# Substitutions in a minibinder for 4-amino-4-deoxychorismate lyase

The target is 4-amino-4-deoxychorismate lyase from Bacteroidia.

Target sequence: MKLQFSEAIKLKDGVVYNLPYHQARIDITLAKFDGVKIDLVSTLANLIDDVKKGLFKCRLIYGKAGVENIEFIPYSSRRKTTVRLITADNIEYDYKYTDRAHLNELLEQSGCDDIIIAKNGLVTDAFAANLIFESSDGLFTPNTYLLPGTKRQYLLDMGIIRQKLITVADIKIYDRIRFINAMVDLEDNIYIDSCQINI

Starting minibinder sequence: MKKYKKKLQKFKAKYGKSNPEVKFFVSFIELMIDYLIENPDKKDAEVKDARYQAKMYLRILIGRFGEEYNLDFAKDFLKELEKIK

Backbone model:
Amino acid sequence: MKLQFSEAIKLKDGVVYNLPYHQARIDITLAKFDGVKIDLVSTLANLIDDVKKGLFKCRLIYGKAGVENIEFIPYSSRRKTTVRLITADNIEYDYKYTDRAHLNELLEQSGCDDIIIAKNGLVTDAFAANLIFESSDGLFTPNTYLLPGTKRQYLLDMGIIRQKLITVADIKIYDRIRFINAMVDLEDNIYIDSCQINI
Amino acid sequence: MKKYKKKLQKFKAKYGKSNPEVKFFVSFIELMIDYLIENPDKKDAEVKDARYQAKMYLRILIGRFGEEYNLDFAKDFLKELEKIK
């Protein structure tokens, strides 16, 4: 099994977004696995010399010995038509491994466009996104996330969302469930109504 | 806002060719400032995001290079941006 990690960094119209959040996550991962430090600024400074019009995902692949690959991929978000709630009490995805075999199996089993993963009765993440639960009282994100998303932390720091313990039973209390990651903002309106989730 | 853009441009012109990190940070701050200048009456999420990114990159620029270069103008600019909520 190859120990390898990724970052998906938003590049829009020549601007790299939330770089310190990505740097912080890399630092935590490399500290955990005794990897050689990576400085994102130094890594990217000469690669993003041109102004690039449009939205790109900067996909950085790294391991213990350093950066292994960098790609710039045109990006567009997709609507979620079908979503299934799936229980996976043994799932672990607290680092952004390139090996996503367990997550892939869950999505495949779901027969849906995306999943909402419950672990020990608590809502966690979607397939490739953190979740934001919308009600008249505000926007809430599960404090039982699997992956500490960079966009999630940005939205917390901005005061736009608040953390909350959200159980499977709580899902029906909310109006909408929004999907967010480094590439997908709240303004992209990627969500599913809570009543449309396949249990 | 325009005052600080000119100071950033002068700073980049002086140090950016020999220091790719300076060029990197100043260029992103300039793009955020340009967006804010072009959208002076907007108060939407995109304007708030651009201001936040500018503040974040100013803090990084000051932290990484404030001992090496005179960045008093950047500190002043950061203070001005921090007054806006």
């Amino acid at each position: 099994m190859k120990l390898q990690f990724s970052e998906a960094i938003k590049l829009k119209d020549g601007v790299v977004y939330n770089l310190p959040y990505h740097q912080a996550r890399i630092d935590i991962t490399l500290a955990k696995f005794d990897g050689v430090k990576i400085d994102l600024v130094s890594t990217l400074a000469n690669l993003i010399d041109d102004v690039k019009k449009g939205l790109f995902k900067c996909r950085l692949i790294y391991g213990k010995a350093g950066v292994e690959n960098i790609e710039f991929i045109p990006y567009s978000s997709r609507r979620k038509t079908t979503v299934r709630l799936i229980t996976a009490d043994n799932i672990e995805y607290d680092y952004k491994y390139t090996d996503r075999a367990h997550l892939n199996e869950l999505l495949e089993q779901s027969g849906c466009d995306d999943i909402i993963i419950a672990k020990n009765g608590l809502v966690t993440d979607a397939f490739a996104a953190n979740l934001i639960f919308e009600s008249s009282d505000g926007l809430f994100t599960p404090n039982t996330y699997l992956l500490p998303g960079t966009k999630r932390q940005y939205l917390l720091d901005m005061g736009i969302i608040r953390q909350k313990l959200i159980t499977v039973a709580d899902i029906k209390i909310y109006d909408r469930i929004r999907f967010i990651n480094a590439m997908v903002d709240l303004e992209d309106n990627i969500y599913i109504d809570s009543c449309q989730i396949n249990i | 806002m325009k005052k600080y853009k000119k100071k950033l441009q002068k700073f980049k012109a002086k140090y950016g060719k020999s220091n790719p990190e300076v060029k990197f940070f100043v260029s992103f701050i300039e793009l955020m400032i340009d967006y804010l200048i072009e959208n002076p009456d907007k108060k939407d999420a995109e304007v708030k995001d651009a201001r936040y990114q500018a503040k974040m990159y100013l803090r990084i620029l000051i932290g990484r290079f404030g001992e090496e270069y005179n960045l008093d103008f950047a500190k002043d600019f950061l203070k001005e941006l921090e007054k806006i909520k």

All structures here, and all verdicts on whether a substitution strengthens, weakens or preserves binding, are computed rather than measured.

## 1. Position 28

What happens with glutamine in place of the binder's Phe28, a helix 2 residue that rests against the target's Val15 and Val16?

The variant is predicted to bind far better and becomes the current lead. Gln28 keeps both valine contacts and adds hydrogen bonds to the backbone of target Gly14 and Val16. Its amide probably satisfies backbone groups that a phenyl ring can only cover.

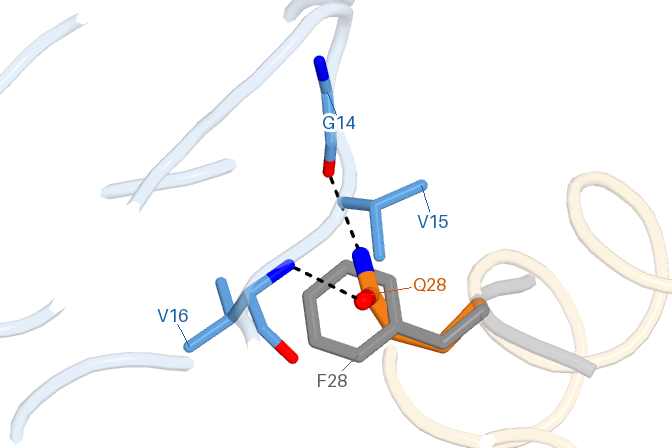
Glutamine (orange) in place of Phe28 (gray), with target Gly14, Val15 and Val16 (blue). Only one of the repeated predictions is pictured each time, with dashes for its possible hydrogen bonds; a bond that most other predictions lack is treated as absent in the text.

## 2. Positions 52 and 57

On binder helix 3, Tyr52 hydrogen-bonds to target Tyr21 and touches Tyr154 and Met158, while Tyr57 bonds to the target's Val16 backbone and touches Leu19. How do glutamate in place of Tyr52 and methionine in place of Tyr57 fare together?

The pair ranks better, and both substitutions are carried forward. Glu52 still meets target Tyr154 and Met158, Met57 lies against Val16, and binder Met56 now reaches Tyr154. Both tyrosine hydrogen bonds are gone, so the contacts do not readily explain the gain, and neither substitution can be credited alone.

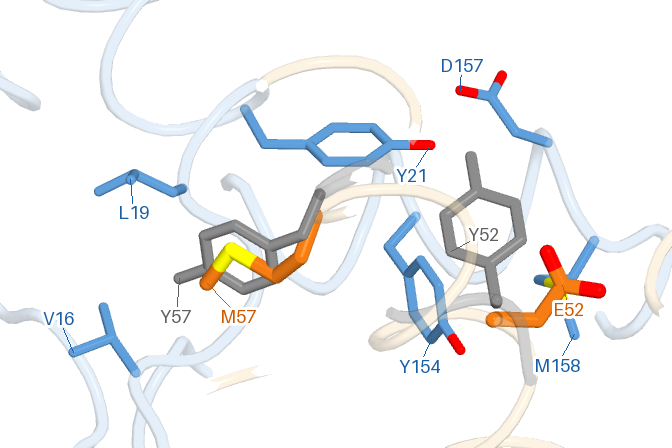
Glutamate in place of Tyr52 and methionine in place of Tyr57, with target Val16, Leu19, Tyr21, Tyr154 and Met158.

## 3. Positions 46 and 53

Binder Glu46 has no stable target partner, whereas Gln53, also on helix 3, touches target Tyr17 and hydrogen-bonds to the side chain and backbone of Asn18. What follows from tryptophan in place of Glu46 and tyrosine in place of Gln53?

This variant comes out far behind the current lead in the prediction. Trp46 reaches target Asp185 and Glu187, while Tyr53 keeps only Tyr17, and binder Glu52 and Met57 lose contacts. The bulky rings may disturb how the helix sits, though their effects cannot be separated.

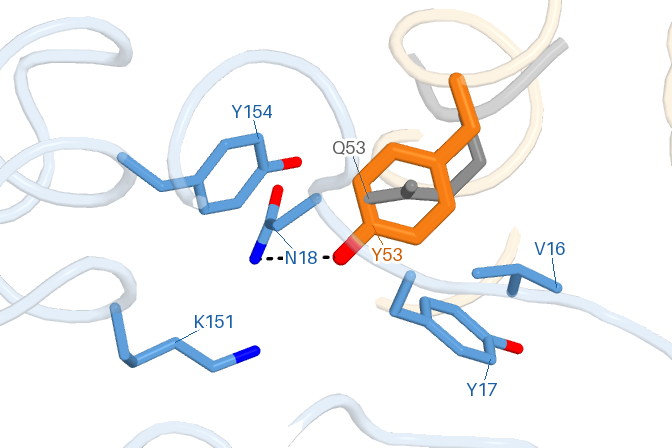
Tyrosine in place of Gln53, with target Tyr17, Asn18 and Tyr154.

## 4. Position 50

Does asparagine in place of Ala50, a binder helix 3 residue with no lasting target contact, make a difference?

The variant ranks about level with the current lead and is not kept. Asn50 finds no partner on the target either, which probably explains the tie.

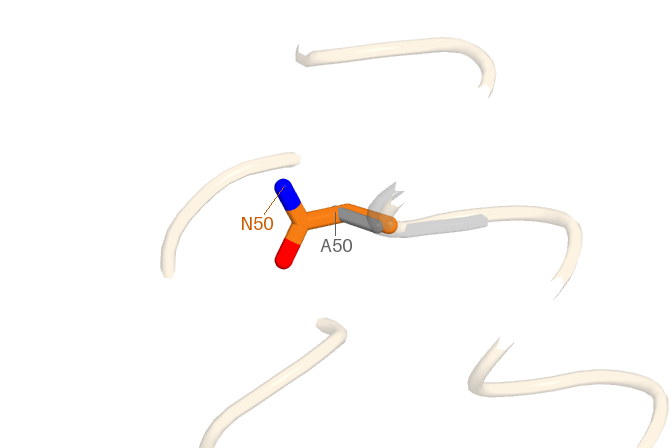
Asparagine in place of Ala50, with no target residue near enough to draw.

## 5. Position 64

Arg64, on binder helix 3, forms a salt bridge with target Asp39 and leans on Val41. What does leucine in place of Arg64 do?

The variant is predicted to bind more weakly, so arginine stays. Leu64 makes no consistent contact with the target. The likely cost is the salt bridge, which needs both reach and positive charge.

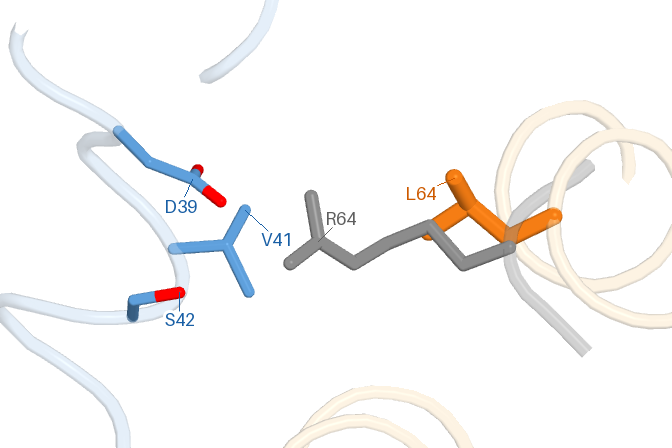
Leucine in place of Arg64, with target Asp39, Val41 and Ser42.

## 6. Position 77

What about leucine in place of Phe77, which sits on binder helix 4 without engaging the target?

Predicted binding is essentially unchanged, and the current lead stands. Leu77 also stays out of the interface, and the binder seems to accommodate either hydrophobic side chain.

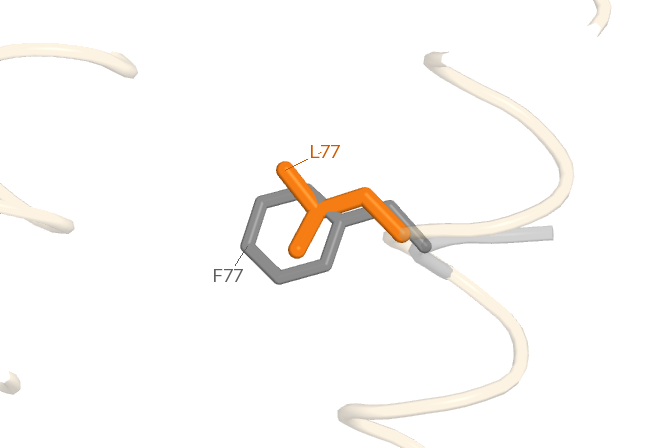
Leucine in place of Phe77, with no target residue within drawing range.

## 7. Positions 28 and 53

Binder Gln28 hydrogen-bonds to the target backbone at Gly14 and Val16, and Gln53 bonds to target Asn18. How does the design respond to valine in place of Gln28 and leucine in place of Gln53?

It ranks far worse and is dropped. The prediction cannot place this variant reliably on the target, so its contacts are unknown. Neither new side chain can form hydrogen bonds, and removing both amides may leave too little to position the binder.

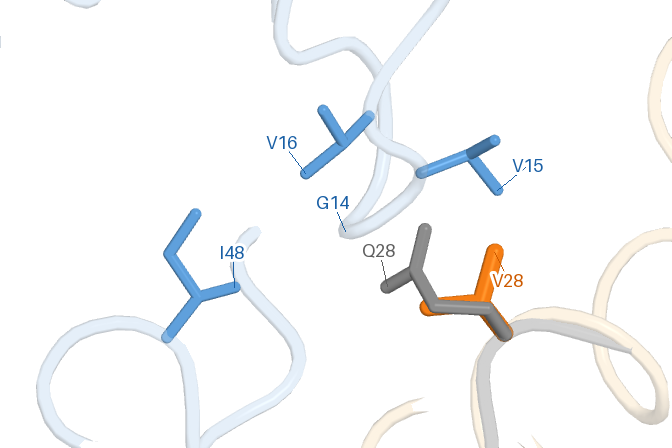
Valine in place of Gln28, overlaid on the earlier design's pose, with target Gly14, Val15 and Val16.

## 8. Positions 49 and 57

On binder helix 3, Asp49 hydrogen-bonds to target Tyr154 and Met57 touches target Val16. What is the effect of tryptophan in place of Asp49 and aspartate in place of Met57?

The variant is predicted to bind far worse and is set aside. Trp49 lies against target Tyr17 and Tyr154 without the hydrogen bond, Asp57 has no stable partner, and binder Gln28 loses its bond to Gly14. Bulk at 49, a charge near hydrophobic surface at 57, or both could be responsible.

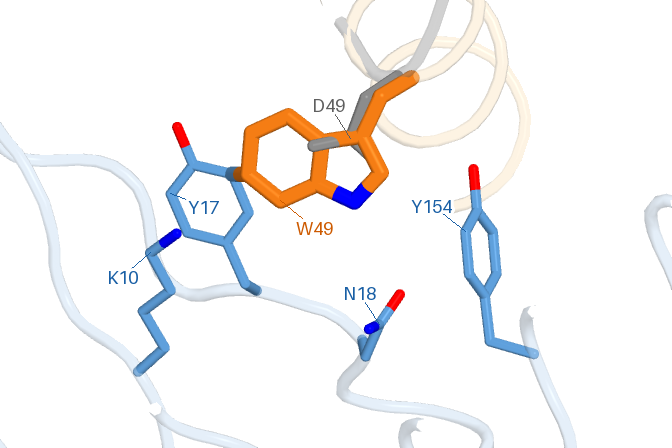
Tryptophan in place of Asp49, with target Tyr17, Asn18 and Tyr154.

## 9. Position 64

How does valine in place of Arg64 fare, given that this binder arginine pairs with target Asp39 and touches Val41?

It comes out far behind in the prediction, and arginine is retained. Like leucine, valine has no lasting hold on the target, again pointing to the lost salt bridge. The contacts do not explain the larger penalty, though valine's poor fit to helices may contribute.

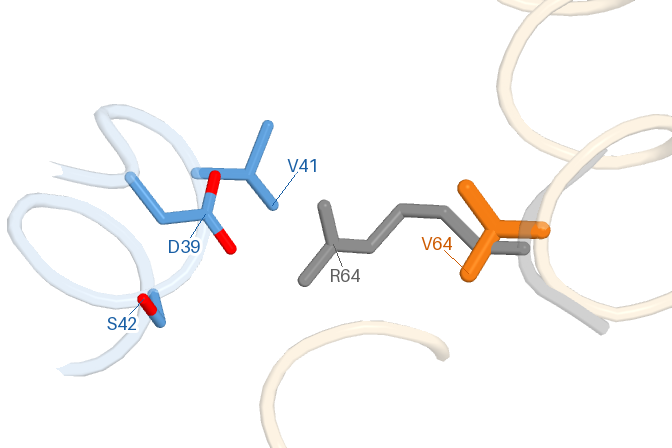
Valine in place of Arg64, with target Asp39, Val41 and Ser42.

## 10. Position 25

Phe25, on binder helix 2, sits against target Val41. What happens with leucine in place of Phe25?

The variant is predicted to bind more tightly and becomes the current lead. Leu25 touches the same valine, while binder Met57 loses contact with target Val16. These contacts do not account for the gain, but the smaller side chain may fit more comfortably.

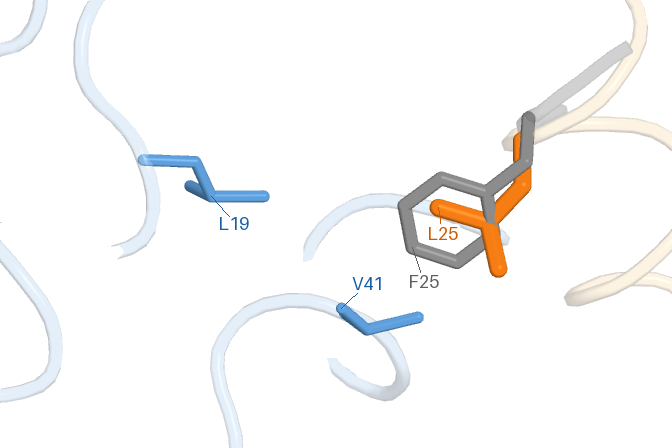
Leucine in place of Phe25, with target Leu19 and Val41.

## 11. Position 28

Binder Gln28 touches target Val15 and Val16 and bonds to the backbone of Gly14 and Val16. What does the shorter asparagine in place of Gln28 do?

The two rank about equally, and glutamine stays. Asn28 retains only the hydrogen bond to Val16, while contacts shift elsewhere. An amide that reaches this backbone may be the main requirement.

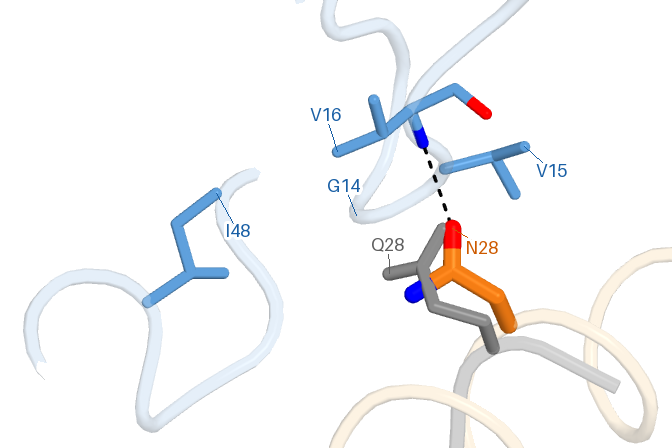
Asparagine in place of Gln28, with target Gly14, Val15 and Val16.

## 12. Positions 32 and 53

Met32, on binder helix 2, touches target Val15, while Gln53 meets target Tyr17 and bonds to Asn18. What comes of tryptophan in place of Met32 and valine in place of Gln53?

The pair ranks worse and is not adopted. Trp32 spans target Val15 and Tyr17, Val53 keeps only Tyr17, and binder Asp49 sits near the similarly charged target Glu187. Valine may be too short to reach Asn18, but the tryptophan could also be at fault.

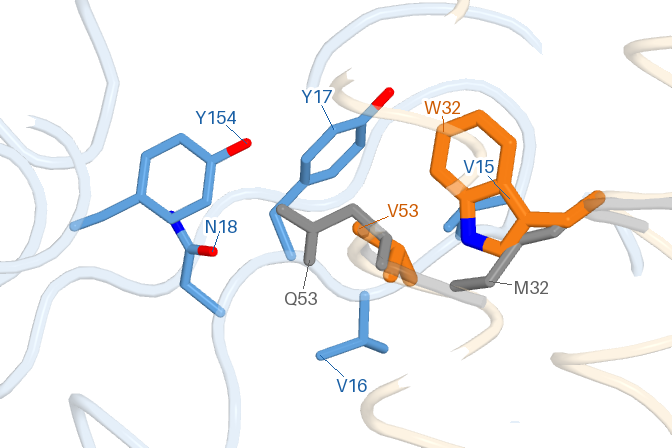
Tryptophan in place of Met32 and valine in place of Gln53, with target Val15, Tyr17 and Asn18.

## 13. Position 50

With Leu25 now in the binder, does asparagine in place of Ala50, which still lacks a target partner, change anything?

The prediction is again about even, so alanine remains. Asn50 forms no stable target contact, suggesting that this position contributes little to the interface.

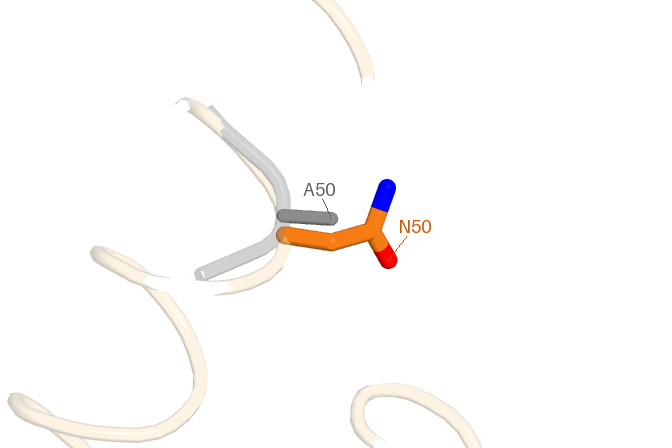
Asparagine in place of Ala50, with no target residue close enough to show.

## 14. Position 53

What does methionine in place of Gln53 do alone, where the binder's glutamine touches target Tyr17 and hydrogen-bonds to Asn18?

The variant is predicted to bind about as well as the current lead, which stays. Met53 lies along target Tyr17, Asn18 and Tyr154. Its flexible chain apparently makes up for the hydrogen bonds through packing, so their loss alone is unlikely to explain the earlier paired variants.

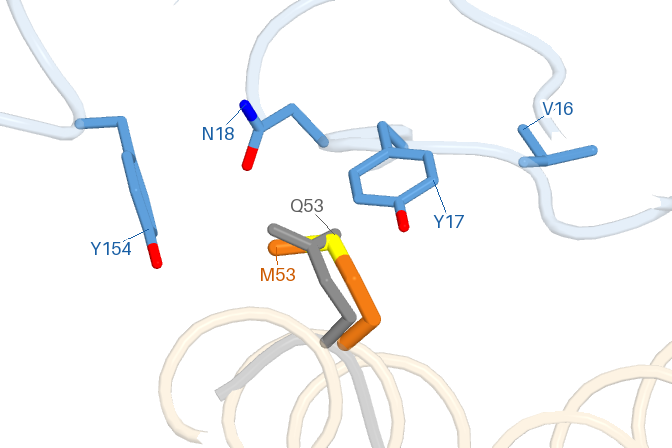
Methionine in place of Gln53, with target Tyr17, Asn18 and Tyr154.

## 15. Position 24

Phe24, on binder helix 2, nestles among target Val16, Leu44, Ala45 and Ile48. How does methionine in place of Phe24 compare?

It ranks about the same and is not carried forward. Met24 covers target Val41, Leu44 and Ala45, suggesting that this patch accepts a sizeable hydrophobic side chain with or without a ring.

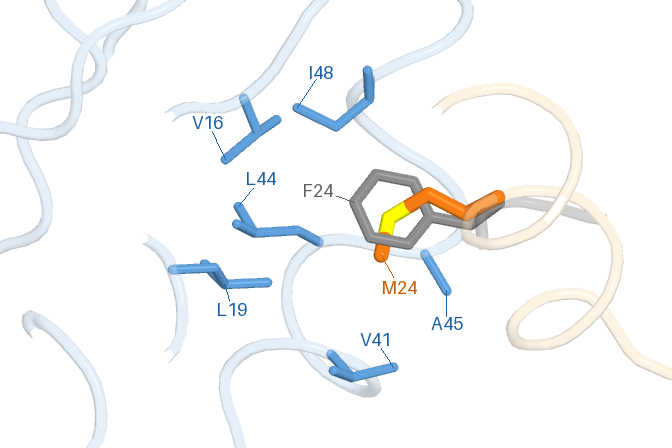
Methionine in place of Phe24, with target Val16, Val41, Leu44, Ala45 and Ile48.

## 16. Position 15

What results from histidine in place of the binder's Tyr15, a helix 1 residue with no persistent target contact?

Predicted binding holds roughly steady, and tyrosine stays. His15 likewise remains outside the interface, the probable reason for the tie.

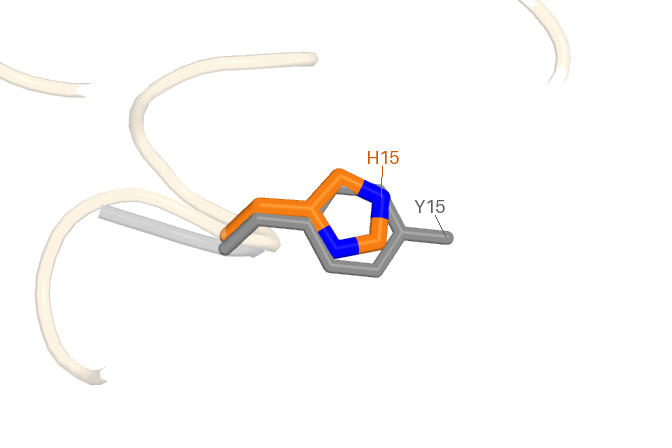
Histidine in place of binder Tyr15, with no target residue near enough to appear.

## 17. Position 31

Leu31, on binder helix 2, touches target Gly14, Val15 and Val51. What happens with glutamate in place of Leu31?

The variant comes out about level in the prediction and is not kept. Glu31 still touches both valines, and binder Met32 gains target Tyr17. Glutamate's carbon chain may supply the packing while its charge stays in water.

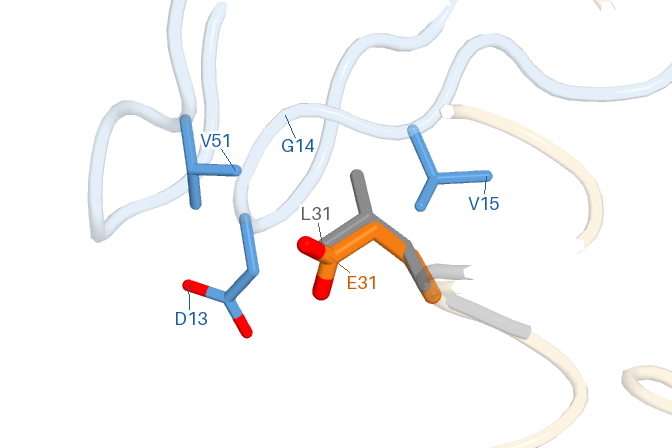
Glutamate in place of Leu31, with target Gly14, Val15 and Val51.

## 18. Position 56

Met56, on binder helix 3, spans target Pro20, Tyr21 and Tyr154. What is the effect of alanine in place of Met56?

The variant ranks alongside the current lead, which is retained. Ala56 reaches only Pro20, while binder Asp49 and Gln53 gain packing against target Tyr17 and Asn18, respectively. Those shifts may compensate, or methionine's extra contacts may be worth little.

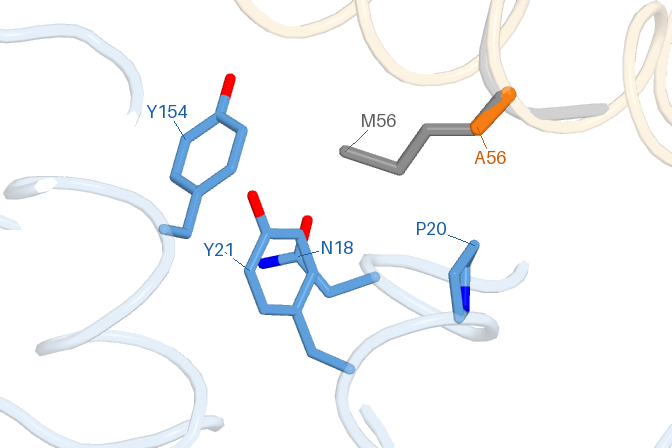
Alanine in place of Met56, with target Pro20, Tyr21 and Tyr154.

## The resulting design

The best design overall is variant 10, which carries Leu25, Gln28, Glu52 and Met57. It is predicted to bind far better than the starting design, and its interface is modelled with confidence.

Final sequence: MKKYKKKLQKFKAKYGKSNPEVKFLVSQIELMIDYLIENPDKKDAEVKDAREQAKMMLRILIGRFGEEYNLDFAKDFLKELEKIK

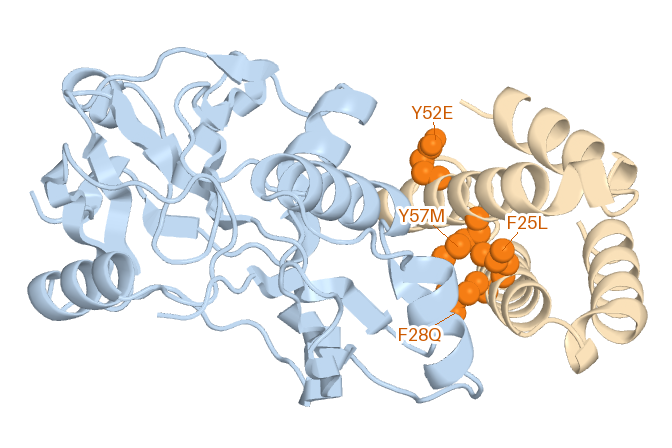
The whole final complex, with the target pale blue, the binder pale orange and side chains that differ from the start as orange spheres.

## What this target wants from a binder

Binder helices 2 and 3 carry the modelled interface. The predictions most clearly favor an amide at position 28, glutamine or asparagine, to hydrogen-bond with the target backbone at Val16, and arginine at 64 to pair with target Asp39.

Around these, they favor leucine over phenylalanine at 25, against target Val41, and accept phenylalanine or methionine at 24, against target Leu44 and Ala45. Position 53 suits a long, unbranched side chain that reaches target Asn18, either glutamine or methionine. Binder Glu52 and Met57 are favored as a pair over tyrosines. The interface tolerates glutamate at 31 or alanine at 56, and the substitutions at binder positions 15, 50 and 77 matter little.

The predictions argue against phenylalanine at 28 and leucine or valine at 64. They also disfavor the binder combinations Trp46 with Tyr53, Val28 with Leu53, Trp49 with Asp57, and Trp32 with Val53, although the share of each partner in those losses remains unknown.